Binder edits against an HPt domain-containing protein

The target is an HPt domain-containing protein from Palpitomonas bilix, or possibly one domain of it.

Target sequence: MAGLIEIDNTLPIVDENQIETLLELDDEDEPEERFIFEAAEMYDESAQQHFGEMERLAVAQAGESEEDMKARLHKFSRSAHAMKGTAGNMGGKRLSKIFEHLQRSGEQAQQERCAHGVVLAKQEHEIFRAALKERMAQL

Starting binder sequence: SKEKLLKKLTVIVTFKYSEALLSLDSEEEMDRVLEALIREVFPEIAEDPDEDEDEYVRIAKEEIKNQ

Computed backbone of the complex, before any changes:
Amino acid sequence: MAGLIEIDNTLPIVDENQIETLLELDDEDEPEERFIFEAAEMYDESAQQHFGEMERLAVAQAGESEEDMKARLHKFSRSAHAMKGTAGNMGGKRLSKIFEHLQRSGEQAQQERCAHGVVLAKQEHEIFRAALKERMAQL
Amino acid sequence: SKEKLLKKLTVIVTFKYSEALLSLDSEEEMDRVLEALIREVFPEIAEDPDEDEDEYVRIAKEEIKNQ
Repeated sequence: MAGLIEIDNTLPIVDENQIETLLELDDEDEPEERFIFEAAEMYDESAQQHFGEMERLAVAQAGESEEDMKARLHKFSRSAHAMKGTAGNMGGKRLSKIFEHLQRSGEQAQQERCAHGVVLAKQEHEIFRAALKERMAQL
Repeated sequence: SKEKLLKKLTVIVTFKYSEALLSLDSEEEMDRVLEALIREVFPEIAEDPDEDEDEYVRIAKEEIKNQ
């Protein structure tokens, strides 16, 4: 039985290399319209949608068959996979790793790991959002 | 430049595709969704006869799968 998901504190909360990549994507003709702000808005919208879905899918259903549980957690894993890429592209390397673990946990139908891990991911997501806002305020 | 456009495409499609992912069950649906996203976000790719829209779909799909 796999243990609970743990946070990898050796990974940065905000990956500066990825932030620099986003900063390079500004339109040269409109230097006051920073692409990173648009990306952050898209990230917030995607995160709100996927956390709502993953939190819903992480709840075990009374009387649920094993087949139905596996289908539910497979959908959870697809949403986790999307958030792994979404967090990574926004510079959330530590958060992206948690979603990688959630993706695998859902693929393996590990109910407890999914339920615990989505709560952990939400906490790390809020830490990331705060750090990202602080980093963008320095622009 | 084409390199900058591809990087920007990858980032935007990742965010937009993740919003659509919850309903997808097949490679065929993934291709259709990605084609629609590229046409919505970068219509200049679909409208430019010198650009290969299918190449952009392939690149975006590979990037999403490798994340």

Every structure and binding effect described here is computed, and none has been measured.

1. Glutamine in place of the binder's Glu19, tryptophan in place of Leu21 and glutamate in place of Ile64 give a large predicted loss. In the starting binder, Glu19 lies near the like-charged target Glu45, Leu21 rests on target Arg78, and Ile64 grazes target His81. The variant cannot be placed reliably on the target, so contacts cannot show which edit is responsible. The starting binder remains the incumbent.

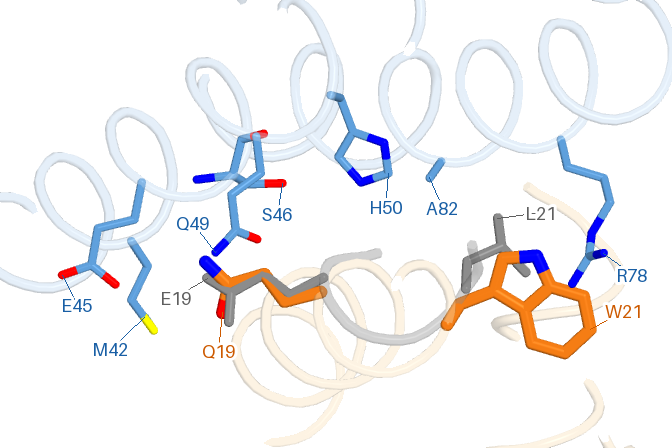
Glutamine in place of Glu19 and tryptophan in place of Leu21, with old side chains gray, new ones orange, and target residues including Glu45, His50 and Arg78 blue. Each close-up shows one of several predicted models, with close polar atoms joined by dashes; some don't hold up in repeat predictions, and the text doesn't count them.

2. With tyrosine in place of Phe15 and threonine in place of Ser18, the variant ranks lower. Phe15 sits in a largely nonpolar patch of target Ala39, Met42, Tyr43, Thr86 and Met90. Tyrosine adds hydrogen bonds there but loses target Tyr43, while Thr18 trades hydrogen bonds to target Ser46 and His50 for contact with Ala82. Either burying a hydroxyl or losing the serine's bonds could be the cost.

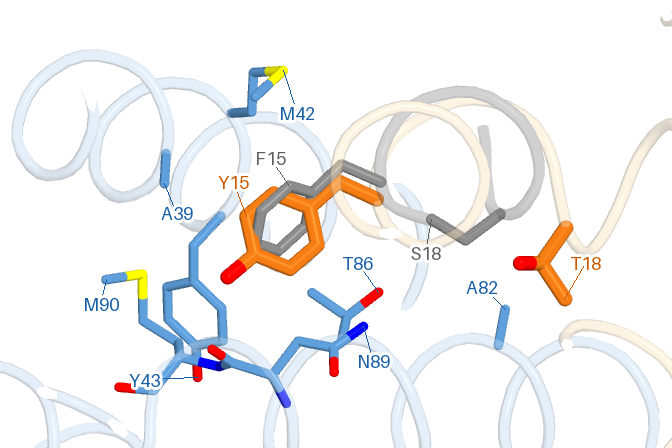
Tyrosine in place of Phe15 and threonine in place of Ser18, beside target Met42, Tyr43, Ala82 and Met90.

3. Glutamine in place of Thr14, isoleucine in place of Phe15 and asparagine in place of Lys65 are together predicted to be neutral. Ile15 keeps target Met42, Thr86 and Met90 but no longer reaches Ala39 or Tyr43. Both Gln14 and Ile15 gain backbone hydrogen bonds to target Thr86, and Asn65 gives up a faint contact with target His81. The patch seems to tolerate a smaller nonpolar side chain.

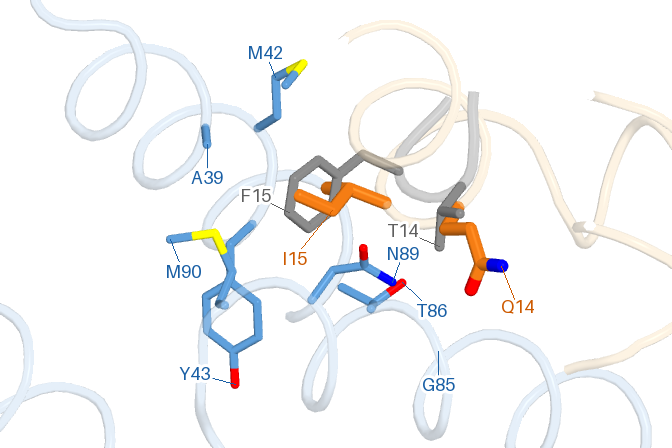
Isoleucine in place of Phe15 and glutamine in place of Thr14, with target Met42, Thr86, Asn89 and Met90.

4. Valine in place of Thr14 and alanine in place of Lys16 leave predicted affinity about the same. Valine, similar in shape to threonine, keeps the contacts with target Gly85 and Asn89, suggesting that the hydroxyl is dispensable. Lys16 only brushes target Met42, so alanine has little to lose.

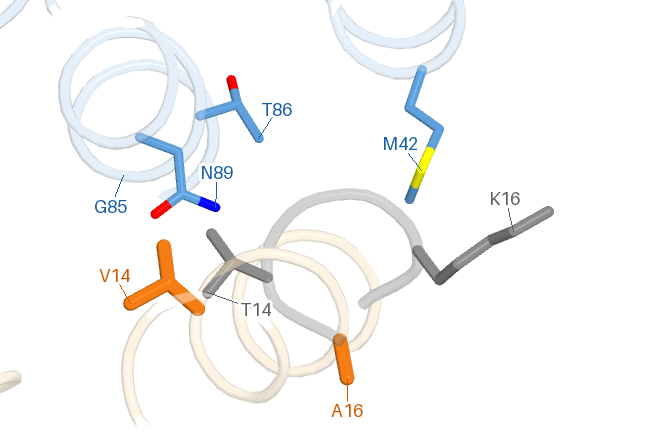
Valine in place of Thr14 and alanine in place of Lys16, near target Met42, Gly85 and Asn89.

5. Glutamate in place of Asp25 and tryptophan in place of Gln67 are expected to reduce affinity. Either acid at binder position 25 only skims target Arg78. At the binder's C-terminus, tryptophan keeps contact with target Gly85 and the backbone hydrogen bond to Lys84, but loses the one to His81. The bulky ring is the likelier cause, although neither edit is tested alone.

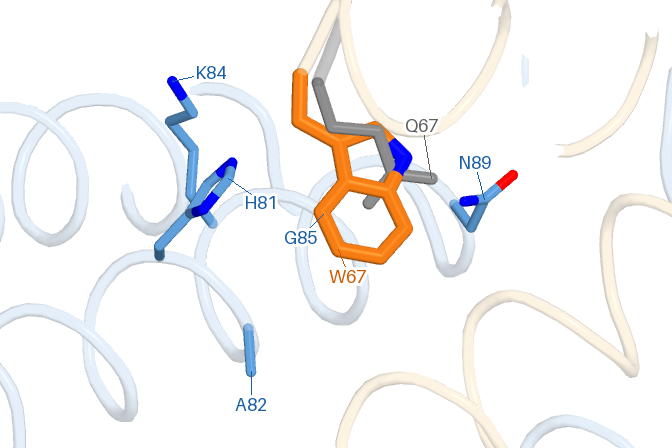
Tryptophan in place of Gln67, alongside target His81, Lys84 and Gly85.

6. Tyrosine in place of Glu19 ranks about level with the incumbent. The edit removes a negative charge near target Glu45, and the ring lies against target His50, Arg78 and Ser79. Both changes look favorable, so the contacts do not explain the lack of a predicted gain.

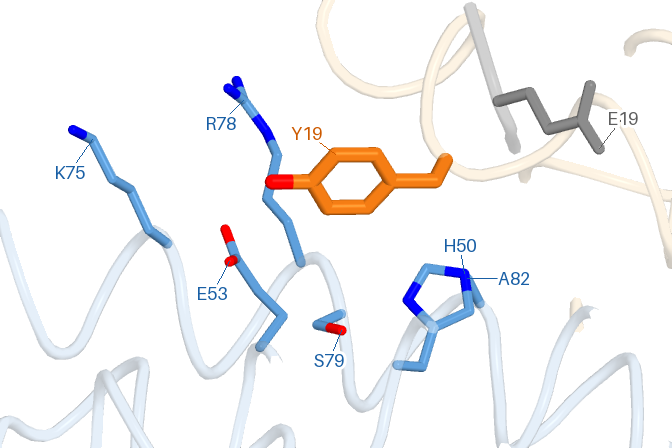
Tyrosine in place of Glu19, near target His50, Arg78 and Ser79, with the old binder laid onto the new pose.

7. Methionine in place of Leu22 makes the binder less likely to bind, by the model. Leucine rests against target His50 and Glu53, whereas methionine meets His81 instead. Elsewhere, binder Phe15 loses target Tyr43, and Gln67 loses its backbone hydrogen bond to target Lys84. The more flexible side chain may seat this end of the helix less well.

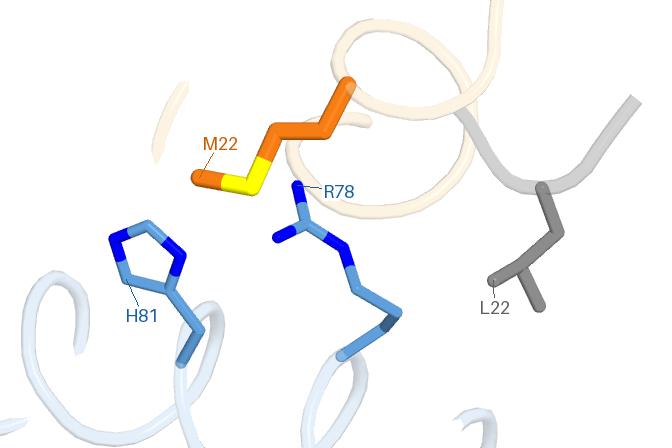
Methionine in place of Leu22, by target Arg78 and His81, with the old binder superposed on the new pose.

8. Tyrosine in place of Ser18 and tryptophan in place of Leu24 bring no clear predicted change. Tyr18 exchanges hydrogen bonds to target Ser46 and His50 for packing against His81 and Ala82, perhaps an even trade. Binder position 24 bonds to target Arg78 through its backbone, and that bond survives the change of side chain.

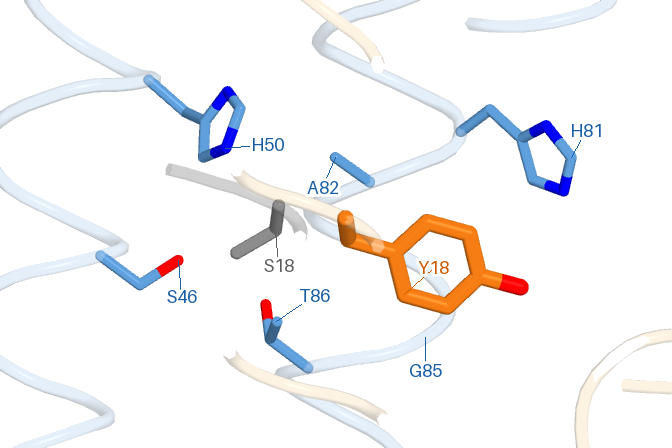
Tyrosine in place of Ser18, among target Ser46, His50, His81 and Ala82.

9. Glutamine in place of Val11 is predicted to be deleterious. Like valine, it touches target Phe35, and it adds both packing and a hydrogen bond with target Asn89. A plausible reading is that a compact nonpolar group suits the aromatic ring better, and the new bond does not repay the cost of taking an amide out of water.

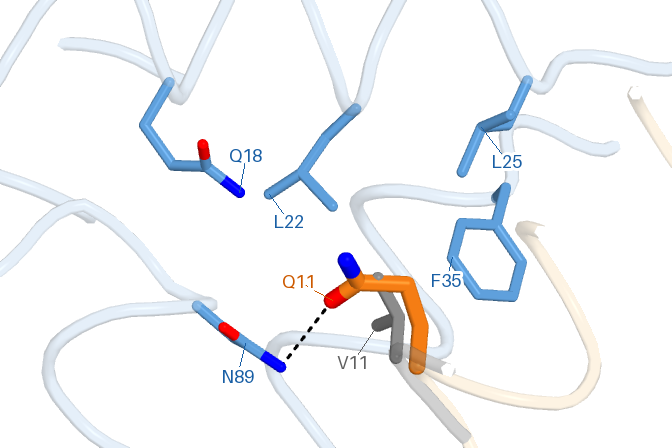
Glutamine in place of Val11, with target Leu25, Phe35 and Asn89.

10. Leucine in place of Phe15 and tyrosine in place of Leu22 are expected to enhance affinity, and this variant becomes the incumbent. Leu15 retains phenylalanine's contacts across the nonpolar patch. Tyr22 leaves target His50 and Glu53 for Arg78, His81 and Ala82. Binder Lys8 also gains a hydrogen bond to the backbone of target Leu25, and Gln67 gains one to target Asn89. The helix may settle more comfortably, but the credit cannot be divided between the edits.

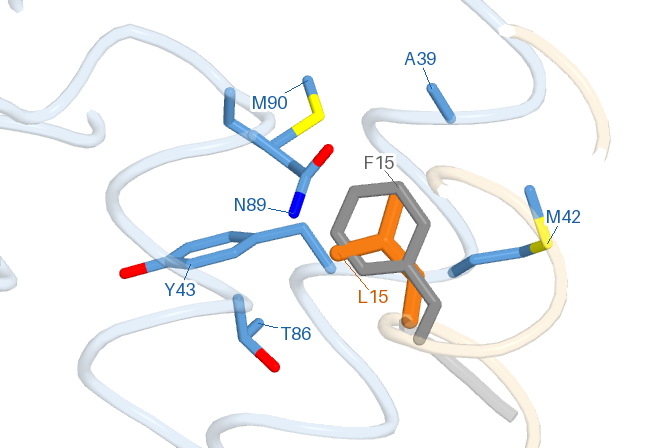
Leucine in place of Phe15, among target Ala39, Met42, Tyr43, Thr86 and Met90.

11. Methionine in place of Lys4 and serine in place of Thr14 rank lower than the new incumbent. Lys4 hydrogen-bonds to the backbone of target Glu24 and Asp26 and lies along Leu25, while methionine, lacking the amino group, makes only glancing contact. Ser14 swaps packing against target Gly85 for hydrogen bonds to Thr86 and Asn89. Since position 14 accepts other edits in variants 3 and 4, the missing lysine is the stronger suspect.

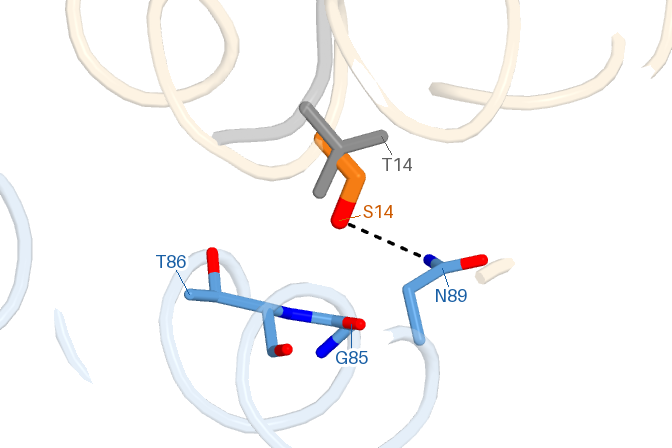
Serine in place of Thr14, next to target Gly85, Thr86 and Asn89.

12. Histidine in place of Lys7, proline in place of Lys8 and leucine in place of Tyr22 produce a predicted loss. Binder position 7 stays marginal, and Leu22 meets target Gln49, His50 and Glu53. Pro8 loses the lysine's contact with target Phe35 and its bond to the Leu25 backbone, and binder Lys4 loses part of its hold on the same target loop. Proline may distort the binder's first helix, though its effect is not isolated.

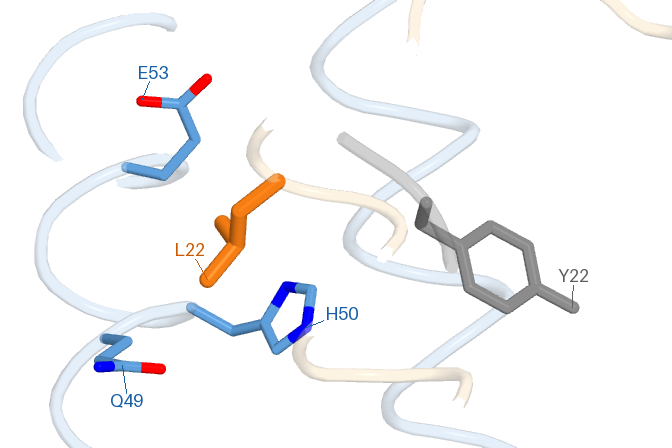
Leucine in place of Tyr22, facing target Gln49, His50 and Glu53, with the old binder overlaid on the new pose.

13. Isoleucine in place of Lys4, as a single edit, is expected to reduce affinity. It preserves packing against target Leu25, but its side chain cannot bond to the backbone of Glu24 or Asp26. Farther along, binder Ser18 loses hydrogen bonds to target Ser46 and His50. Together with variant 11, this suggests that the acidic stretch of the target prefers a positively charged hydrogen-bond donor to nonpolar contact alone.

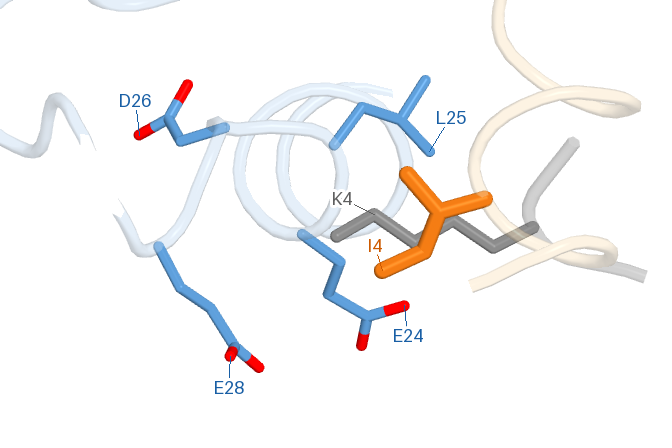
Isoleucine in place of Lys4, beside target Glu24, Leu25 and Asp26.

14. With leucine in place of Thr10 and phenylalanine in place of Tyr22, the model finds binding less likely. Leu10 loses a faint contact with target Asn89. Phe22 keeps target His81 but loses Arg78 and Ala82. The tyrosine hydroxyl may help position the ring, although the edit at position 10 could also contribute.

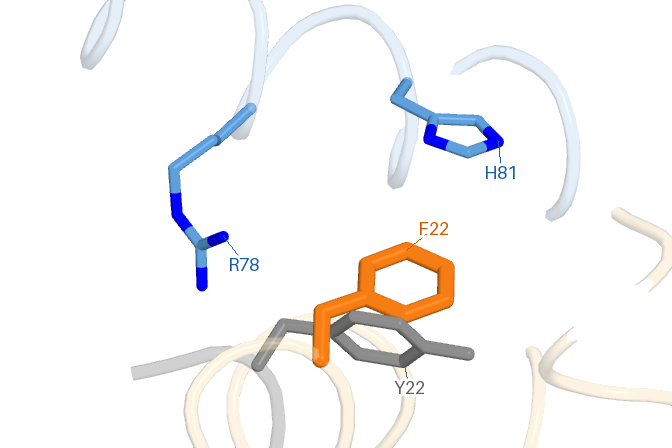
Phenylalanine in place of Tyr22, near target Arg78 and His81, with the old binder laid onto the new pose.

15. Methionine in place of Ile12 and serine in place of Leu15 are predicted to be deleterious. Met12 maintains the contact with target Phe35. Ser15 retains only target Met42, giving up Ala39, Tyr43, Thr86 and Met90. A small polar side chain probably leaves this patch underfilled, which fits the better showing of phenylalanine, isoleucine and leucine.

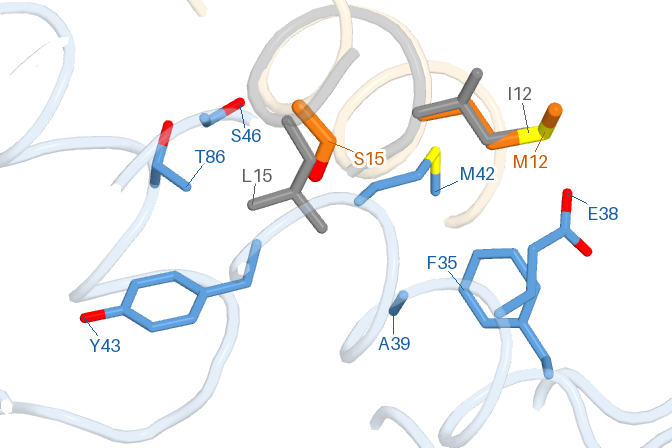
Serine in place of Leu15 and methionine in place of Ile12, with target Phe35, Ala39, Met42 and Tyr43.

16. Histidine in place of Glu19, arginine in place of Tyr22 and glutamate in place of Asp25 leave the ranking essentially unchanged. His19 makes lighter contact with target Gln49 and His50 than glutamate does, and Glu25 stays at the fringe of target Arg78. Arg22 lies along target His50, Arg78 and Ser79, so its long side chain may stand in for the ring despite the nearby positive charge.

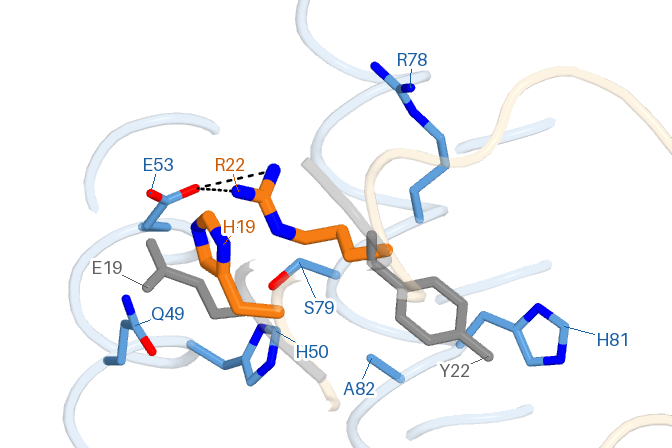
Arginine in place of Tyr22 and histidine in place of Glu19, near target Gln49, His50, Arg78 and Ser79.

17. Valine in place of Ala60 is a predicted gain and is carried into the incumbent. This position, in the binder's third helix, makes no lasting contact with the target before or after. Elsewhere, binder Lys7 picks up target Thr21 and Glu19 loses packing against target His50. These shifts do not explain the result, and better packing within the binder is only a possibility.

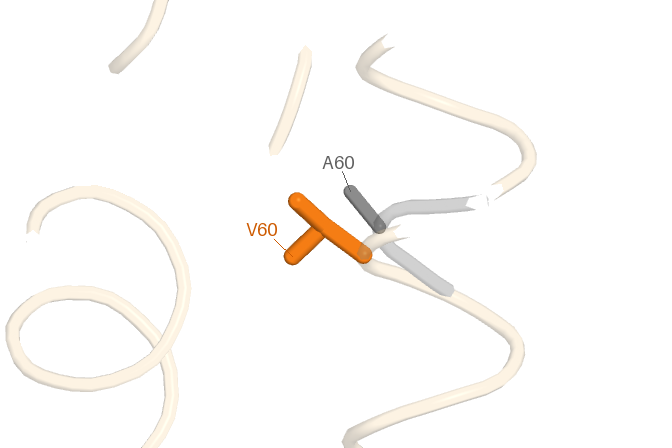
Valine in place of Ala60, with no target residue close enough to be drawn.

18. Leucine in place of Glu19, leucine in place of Tyr22 and glutamate in place of Pro49 are predicted to be beneficial, and all are kept. Leu19 extends from target Gln49 to Glu45 and Ser46, putting an uncharged side chain beside an acid. Leu22 moves from target Arg78, His81 and Ala82 to Gln49, His50 and Glu53. Binder Ser18 gains hydrogen bonds to target His50 and Thr86, while Leu15 loses target Thr86 and Met90. Binder position 49, in a loop, stays off the interface. The leucines may work as a pair along one target helix, but no edit is isolated.

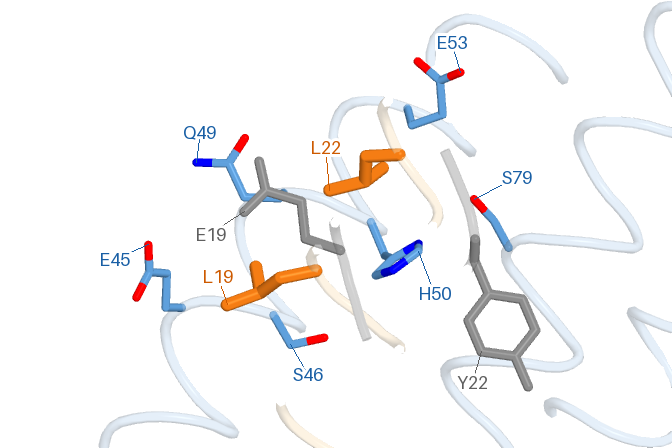
Leucines in place of Tyr22 and Glu19, along target Glu45, Gln49, His50 and Glu53, with the old binder superposed on the new pose.

Variant 18 is the best design overall and ranks far higher than the start, with a confidently predicted interface. It carries leucine in place of Phe15, leucine in place of Glu19, glutamate in place of Pro49 and valine in place of Ala60, while position 22 is back to its original leucine.

Final binder sequence: SKEKLLKKLTVIVTLKYSLALLSLDSEEEMDRVLEALIREVFPEIAEDEDEDEDEYVRIVKEEIKNQ

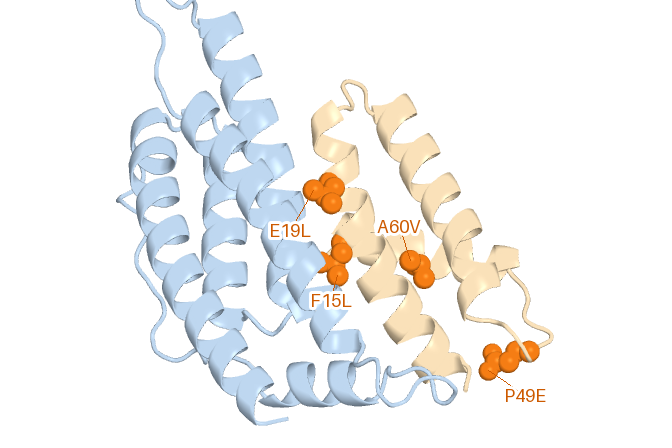
The whole final complex, with the target pale blue, the binder pale orange and side chains that differ from the start as orange spheres.

The predictions favor a binder whose first helix carries most of the interface. Near its start, they favor Lys4 and Lys8, which bond to the backbone of target Glu24 and Leu25. Nonpolar Val11 and Ile12 cover target Phe35. Position 15 appears to need a medium or large hydrophobic side chain against target Ala39, Met42 and Tyr43, with leucine in the highest-ranked designs. Position 14 is more permissive, and Ser18 supplies hydrogen bonds to target Ser46, His50 and Thr86, although a variant with tyrosine there holds level.

At the far end of that helix, the preference seems to depend on neighboring residues. Tyr22 features in a predicted gain with Glu19 present, but the best design pairs Leu22 with Leu19 against target Glu45, Ser46, Gln49, His50 and Glu53. Beyond the helix, the binder's backbone at Leu24, Lys65 and Gln67 bonds to target Arg78, His81 and Lys84, and Val60 is favored without touching the target.

The single edits argue against isoleucine at binder position 4, glutamine at 11 and methionine at 22. With less certainty, the combined edits argue against methionine at 4, proline at 8, serine or tyrosine at 15, phenylalanine at 22 and tryptophan at 67. The combination of Gln19, Trp21 and Glu64 is strongly disfavored. Extra hydrogen bonds are a poor guide by themselves, since several lower-ranked variants gain one to target Asn89. The predictions more consistently favor keeping the middle of the interface nonpolar and the lysines in reach of the target's acidic loop.